# Minibinder substitutions at the NusB interface

The starting design is a 77-residue helical minibinder that sets its first helix against the transcription antitermination protein NusB from Commensalibacter. All structures here are computed models, and the binding outcomes are predictions drawn from them, not measurements.

Target sequence: MNTNTQITQRPRTLTRIAIVQALFQWEQGTEKAANLIIEQFLLHRIDPQCNEEIYNDGKAYIPNVNLFKNIIQQFVHQHSEIDVILIKTLPKDWPLHRLDPVVRAILRAAITELLNDAKDPPTKVVINEYIDVTHAFCEGDESSLINGILDNISRQLRPENASSADQT

Starting binder sequence: MEELKKYYKTFIKFAIAVWQAGNKKMALEIIKYYTELNPEIMKEALKDALKEVKKGDKEKIFILKEFIKFYKKLIKQ

A model of the two together, with the target as the first chain:
């Protein structure tokens, strides 16, 4: 009931904001090599002399570095396949290249993560994390649209488990 | 020019999101990085972002004013 501390960090959301920003930058920038983009985010994006907390433990702004690296590497490797999935799912009056570039980056990041076989995090957790990222950028109905798109895609890629079949 | 300003406004939104997720220092480093690349576009993007934010959103207004303060400090160097 009474909380004595303000919870100011959301490490799962911070990691996914960084993923979305990196994919946005991959599309909009000139550098397309996954390893160079990752290196920029981890080492050169932030001036080390201006941000001593990052040097203290190396975790100050990207709490899950492995997730960050893996999603960026996977997306850059599979970006054409991922965009095909998006194009097939988007309504015809909502073409991929007319999306807000941040919305496109959110969808690309979420699909990349959903392509993984990992049961941790589950599909619903992944979708909810990217809806949280969407709330940081959008105040309109974009989060409802993104949620609908990701629900549709998740059913195509990895349906929820059907193992409630333990009725006997 | 308008396309580049739009791009910079997106990075300001990323910086706001990072601040609101609890990493103020990372947010300021995003602002620093893009200010150093093109300070004139960042100036215009910050002005537009402050104009466009909802008047009732006191947290985003505060963050944007902090970004403008930090921008002014950067260009004095």
């Amino acid at each position: 009931m009474n909380t004595n501390t303000q919870i100011t960090q959301r490490p799962r959301t911070l990691t996914r904001i960084a993923i979305v920003q990196a994919l946005f930058q991959w599309e909009q920038g000139t550098e397309k090599a996954a390893n160079l983009i990752i290196e920029q985010f981890l080492l050169h994006r932030i001036d080390p002399q201006c941000n001593e907390e990052i040097y203290n433990d190396g975790k100050a702004y990207i709490p899950n570095v492995n997730l960050f690296k893996n999603i960026i590497q996977q997306f850059v490797h599979q970006h054409s396949e991922i965009d095909v999935i998006l194009i097939k799912t988007l309504p015809k009056d909502w073409p991929l290249h007319r999306l807000d570039p941040v919305v496109r980056a959110i969808l690309r990041a979420a699909i990349t993560e959903l392509l993984n076989d990992a049961k941790d995090p589950p599909t619903k957790v992944v979708i909810n994390e990217y809806i949280d990222v969407t709330h940081a950028f959008c105040e309109g109905d974009e989060s409802s649209l993104i949620n609908g798109i990701l629900d549709n895609i998740s059913r195509q890629l990895r349906p929820e488990n059907a193992s409630s079949a333990d009725q006997t | 020019m308008e396309e580049l300003k739009k791009y910079y406004k997106t990075f300001i939104k990323f910086a706001i999101a990072v601040w609101q997720a609890g990493n103020k220092k990372m947010a300021l480093e995003i602002i620093k990085y893009y200010t150093e690349l093109n300070p004139e576009i960042m100036k215009e993007a910050l002005k537009d972002a402050l104009k466009e934010v909802k008047k009732g959103d006191k947290e985003k207004i505060f963050i944007l004013k902090e970004f403008i303060k930090f921008y002014k400090k950067l260009i004095k160097q």

On binder helix 1, Tyr7, Thr10 and Phe11 gather around target Phe24, while Lys13 and Ala17 rest on target Phe137. Binder Phe14 lies among target Val20, Gln21, Phe24, Val102 and Phe137. Farther along, binder Ala21 and Asn23 cover target Leu14, and Lys60 on binder helix 4 forms a salt bridge with target Glu139.

Each candidate is made from the incumbent, the best design so far, and compared with it.

## Helix 2 and the surface around target Arg45

E29K+Y34F, both on helix 2, ranks far worse than the starting design. Binder Glu29 and Tyr34 originally graze target Arg45, with Tyr34 also near target Gln25; the candidate cannot be placed reliably. It both reverses a charge and removes a hydroxyl, so this result alone cannot apportion the blame.

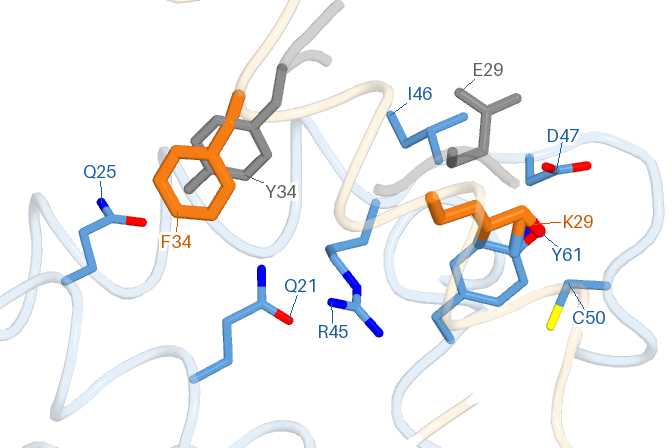
E29K+Y34F near target Gln25 and Arg45, with old side chains in gray, new ones in orange and target residues in blue. Only one of the repeated predictions is pictured each time, with dashes for its possible hydrogen bonds; some don't hold up in repeat predictions, and the text doesn't count them.

Y33A, on the same helix, is strongly disfavored by the calculation. Binder Tyr33 only brushes target Gln40, yet with alanine no dependable complex emerges. That light contact does not explain so large a loss.

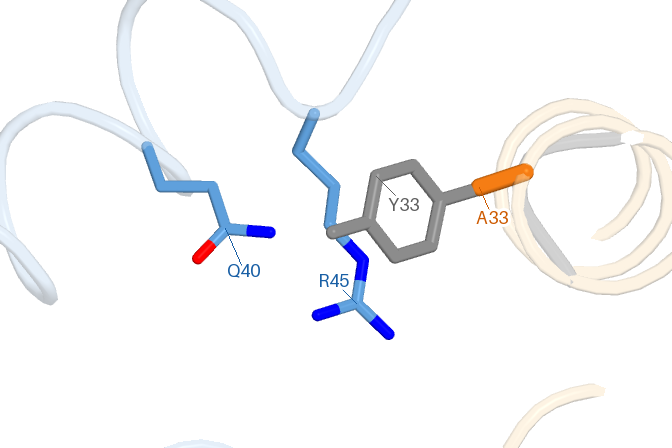
Y33A laid onto the incumbent's pose, beside target Gln40 and Arg45.

E29R is expected to reduce affinity sharply. It replaces the binder's acidic side chain near target Arg45 with another arginine, and the binding mode becomes uncertain. Repulsion between the positive charges is a plausible cause.

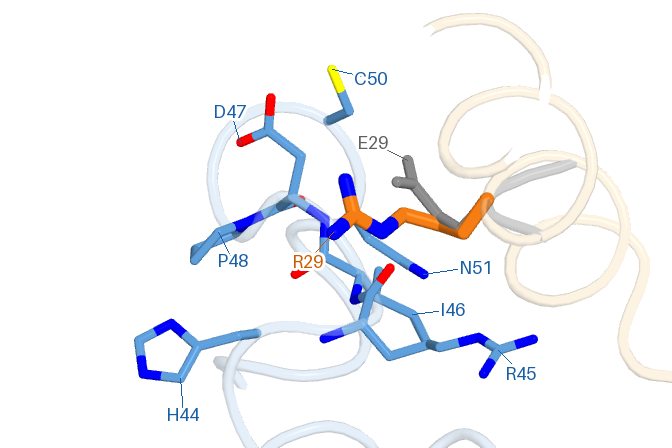
E29R overlaid on the incumbent's pose, with target His44, Arg45 and Asp47.

M26W+K60I, on helices 2 and 4, is computed to be highly unfavorable. In the incumbent, binder Met26 lightly touches target Ala18 and Ile46, and binder Lys60 pairs with target Glu139. The candidate has no trustworthy placement; tryptophan's bulk, the missing charge or both could be responsible.

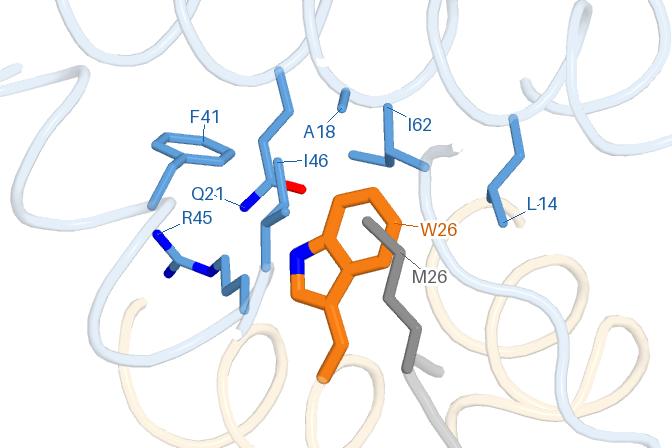
M26W among target Leu14, Ala18, Arg45 and Ile46.

With K32W, on helix 2, the design ranks worse. Binder Lys32 has no consistent target partner, and the tryptophan version is not docked with confidence, so the contacts offer no explanation.

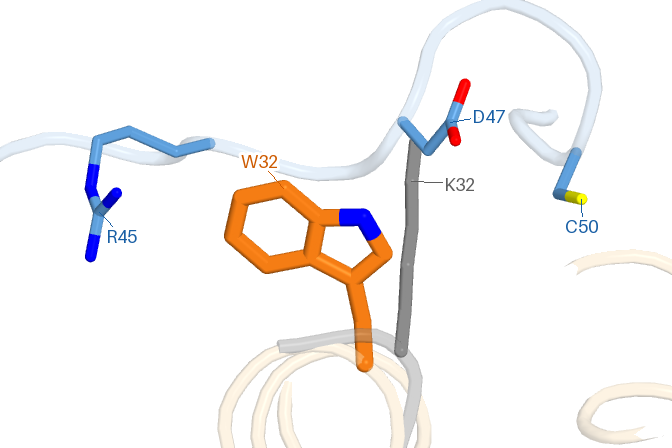
K32W with target Arg45, Asp47 and Cys50.

E29K alone ranks far worse. Binder Glu29's glancing contact with target Arg45 gives way to an unresolved complex. This substitution is therefore damaging even without Y34F and, like E29R, suggests that positive charge is poorly suited here.

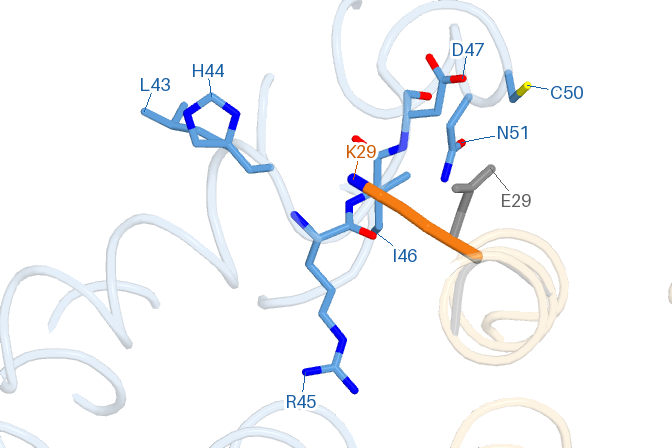
E29K placed on the incumbent's pose, near target His44, Arg45 and Asp47.

## Helix 1 and the hydrophobic face

The calculation heavily disfavors F14D, in the middle of helix 1. Binder Phe14 sits against target Val20, Phe24, Val102 and Phe137, whereas aspartate yields no reliable arrangement. Burying a small charged group among these nonpolar neighbors would probably sacrifice both packing and hydration.

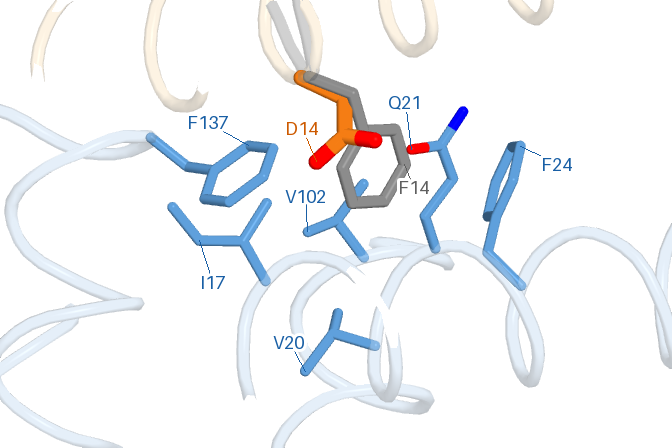
F14D laid onto the incumbent's pose, among target Val20, Phe24, Val102 and Phe137.

F14W is also computed to be very unfavorable. The side chain stays aromatic, but the models no longer settle on a pose. The site that holds binder Phe14 may be the wrong size or shape for an indole ring.

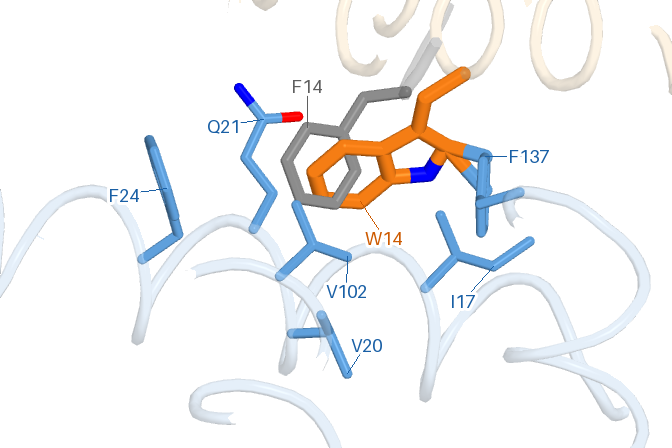
F14W with target Val20, Gln21, Phe24 and Phe137.

V18I, one turn along helix 1, is expected to enhance affinity greatly and becomes the incumbent. Binder Val18 scarcely reaches target Leu14 and Ile17, while isoleucine packs against both, so its extra carbon probably fills a gap. Binder Asn23 gains a hydrogen bond to the backbone of target Tyr61, and binder Phe11 and Met26 reach target Gln21 and Leu14, respectively. Binder Phe14 loses contact with target Val102, and target Glu139 parts from both binder Lys60 and the like-charged binder Asp57.

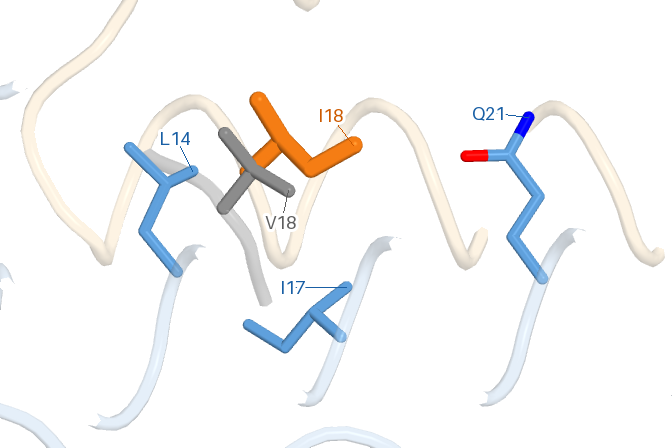
V18I beside target Leu14, Ile17 and Gln21.

F14Y+A17W ranks far worse than this new incumbent. Binder Phe14 occupies its largely nonpolar site and binder Ala17 rests on target Ile17, but the candidate's contacts cannot be assigned with confidence. Either the added hydroxyl or the large tryptophan could crowd the face of helix 1.

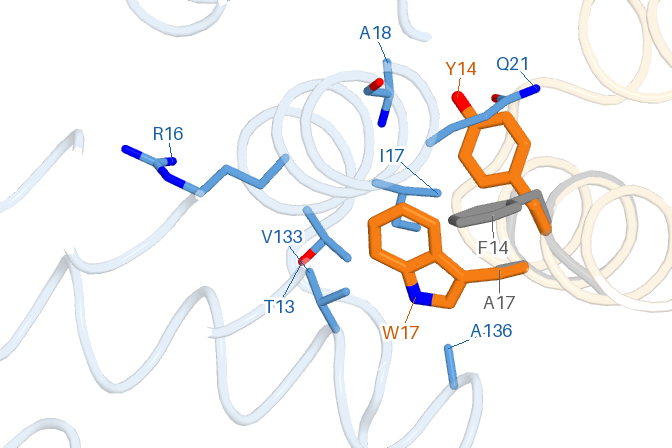
F14Y+A17W overlaid on the incumbent's pose, near target Thr13, Ile17, Gln21 and Ala136.

## Helices 1 and 2, from target Leu14 to Arg45

E29H is strongly disfavored in the calculation. Binder Glu29 now leans on target His44; histidine meets target Arg45 instead, and the pose shifts. Binder Met26 trades target Leu14 and Pro63 for Arg45 and Tyr61, and binder Asn23 loses its bond to that tyrosine's backbone. The rearrangement apparently costs more than a regained backbone bond between binder Ala21 and target Arg10 repays.

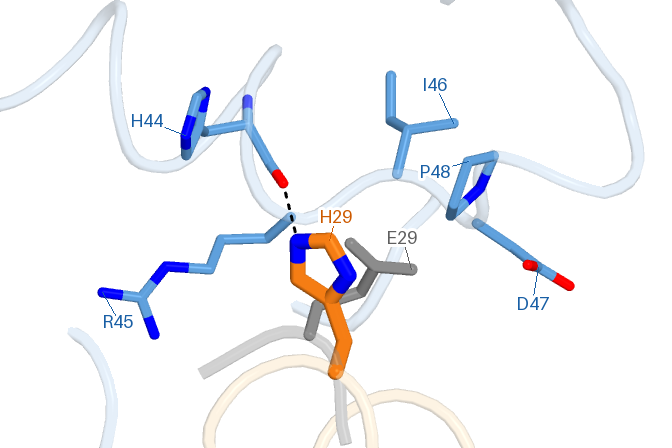
E29H beside target His44, Arg45 and Ile46.

A large reduction in affinity is expected from F14L+E29Q. The incumbent sets binder Phe14 against target Phe24 and Phe137 and binder Glu29 against target His44, while the candidate finds no convincing fit. The other results at position 14 cast suspicion on losing the ring, but neither substitution is isolated.

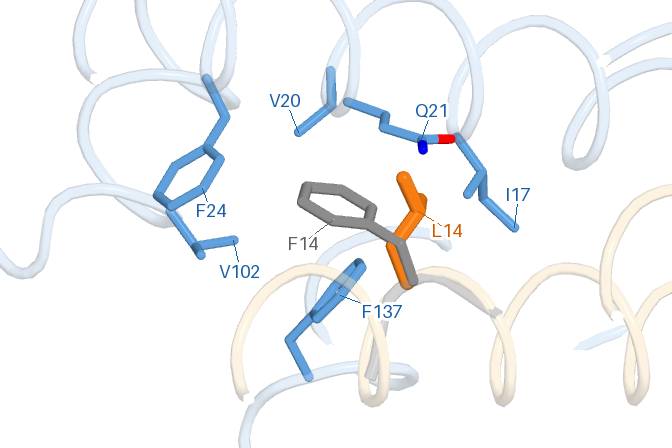
F14L placed on the incumbent's pose, among target Val20, Phe24, Val102 and Phe137.

E29N+I30D, at adjacent positions on helix 2, ranks better, and both substitutions are carried forward. Where glutamate rested on target His44, binder Asn29 packs against target Arg45 and hydrogen-bonds to its backbone. Binder Ile30 only skims target Gln21 and Arg45; aspartate hydrogen-bonds to the former and forms a salt bridge with the latter. Binder Tyr33 also settles against that arginine, and binder Phe14 regains target Val102. Matching polar groups seem to suit this patch, though the credit belongs to the pair.

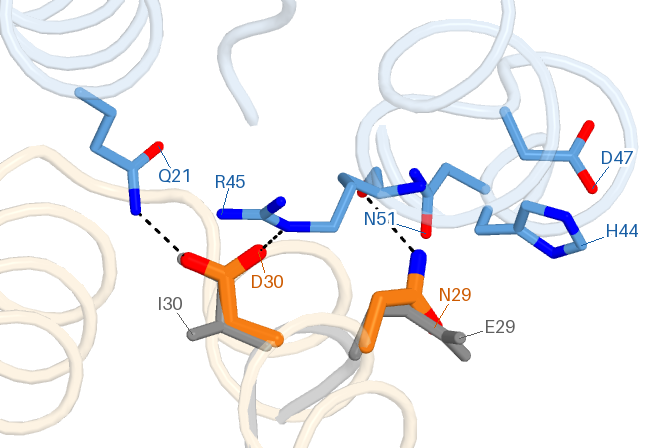
E29N+I30D with target Gln21, His44, Arg45 and Asn51.

A21P, at the end of helix 1, is computed to be severely unfavorable. Binder Ala21 lies against target Leu14, whereas proline keeps no lasting contact. Binder Lys13, Ala17 and Asn23 also lose their respective links to target Phe137, Ile17 and Tyr61. Proline lacks a backbone amide hydrogen and may distort the helix end and following loop.

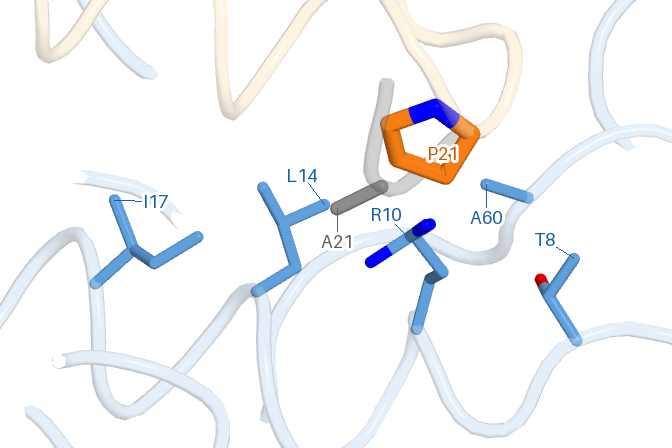
A21P near target Arg10, Leu14 and Ile17.

The calculation favors F11Q, on helix 1, and this candidate takes over as incumbent. Binder Phe11 packs against target Gln21, Phe24 and Gln25. Glutamine retains the contact with target Phe24 and adds hydrogen bonds to target Gln21 and Arg45. An amide likely suits this border between nonpolar and polar surfaces better than a ring does.

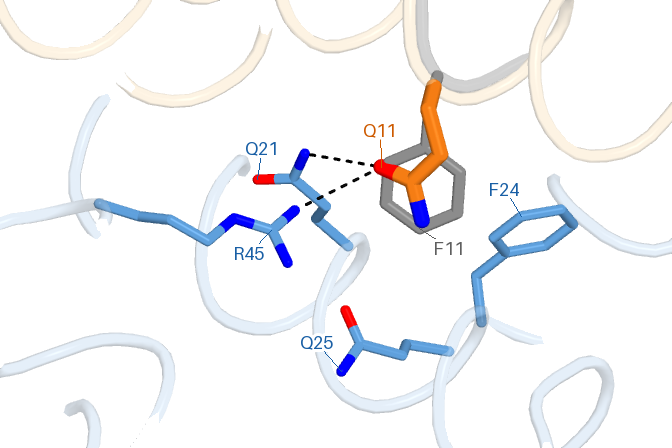
F11Q among target Gln21, Phe24, Gln25 and Arg45.

L28F+D30T, on helix 2, ranks about the same, so the incumbent stays. Binder position 28 makes no persistent target contact with either side chain. Binder Thr30 keeps the hydrogen bond to target Gln21 but gives up the packing and salt bridge with target Arg45, which also loses its bond to binder Gln11. The salt bridge may thus be dispensable, unless L28F compensates indirectly.

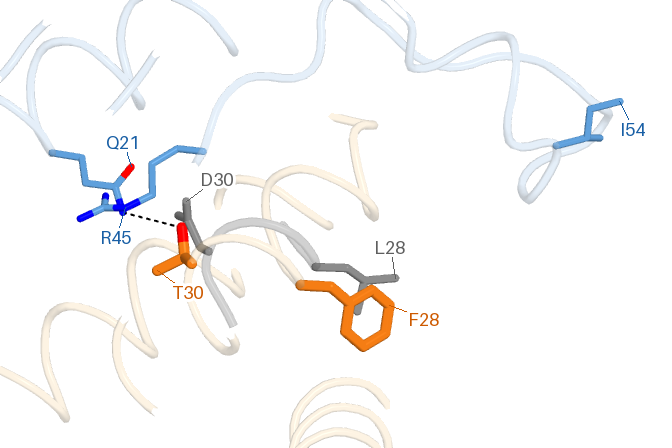
L28F+D30T with target Gln21, Arg45 and Ile54.

## The whole interface

The best design overall is F11Q+V18I+E29N+I30D, which ranks far better than the start and has a confidently predicted interface.

Final binder sequence: MEELKKYYKTQIKFAIAIWQAGNKKMALNDIKYYTELNPEIMKEALKDALKEVKKGDKEKIFILKEFIKFYKKLIKQ

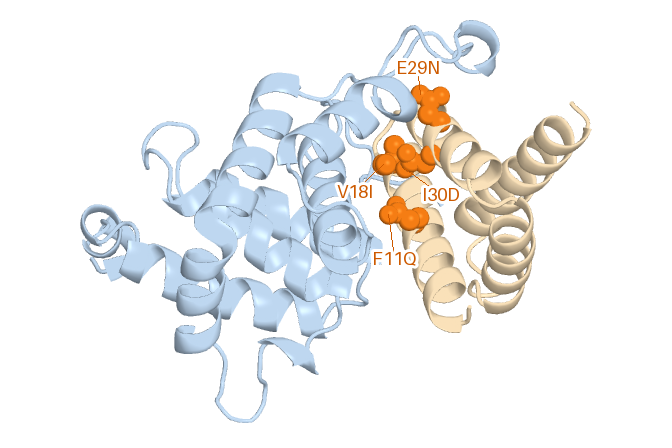
The final complex, with the target in pale blue, the binder in pale orange and side chains that differ from the start as orange spheres.

The predictions favor a closely fitted hydrophobic face on binder helix 1: phenylalanine at 14 against target Val20, Phe24, Val102 and Phe137, isoleucine at 18 against target Leu14 and Ile17, and alanine at 21. Binder Ala17 also packs here, though it is never varied alone.

Beside that face, they favor hydrogen-bonding partners for target Gln21 and Arg45: glutamine at binder position 11, and asparagine at 29 together with aspartate at 30, where threonine does about as well alongside L28F. Binder Tyr33 and Tyr34 flank target Arg45 in the final model, while binder Met26 packs against target Leu14, Ile46 and Pro63, and the preceding loop bonds to the backbone of target Tyr61.

In the binder, the predictions argue against lysine, arginine or histidine at 29, aspartate or tryptophan at 14, proline at 21, tryptophan at 32 and alanine at 33.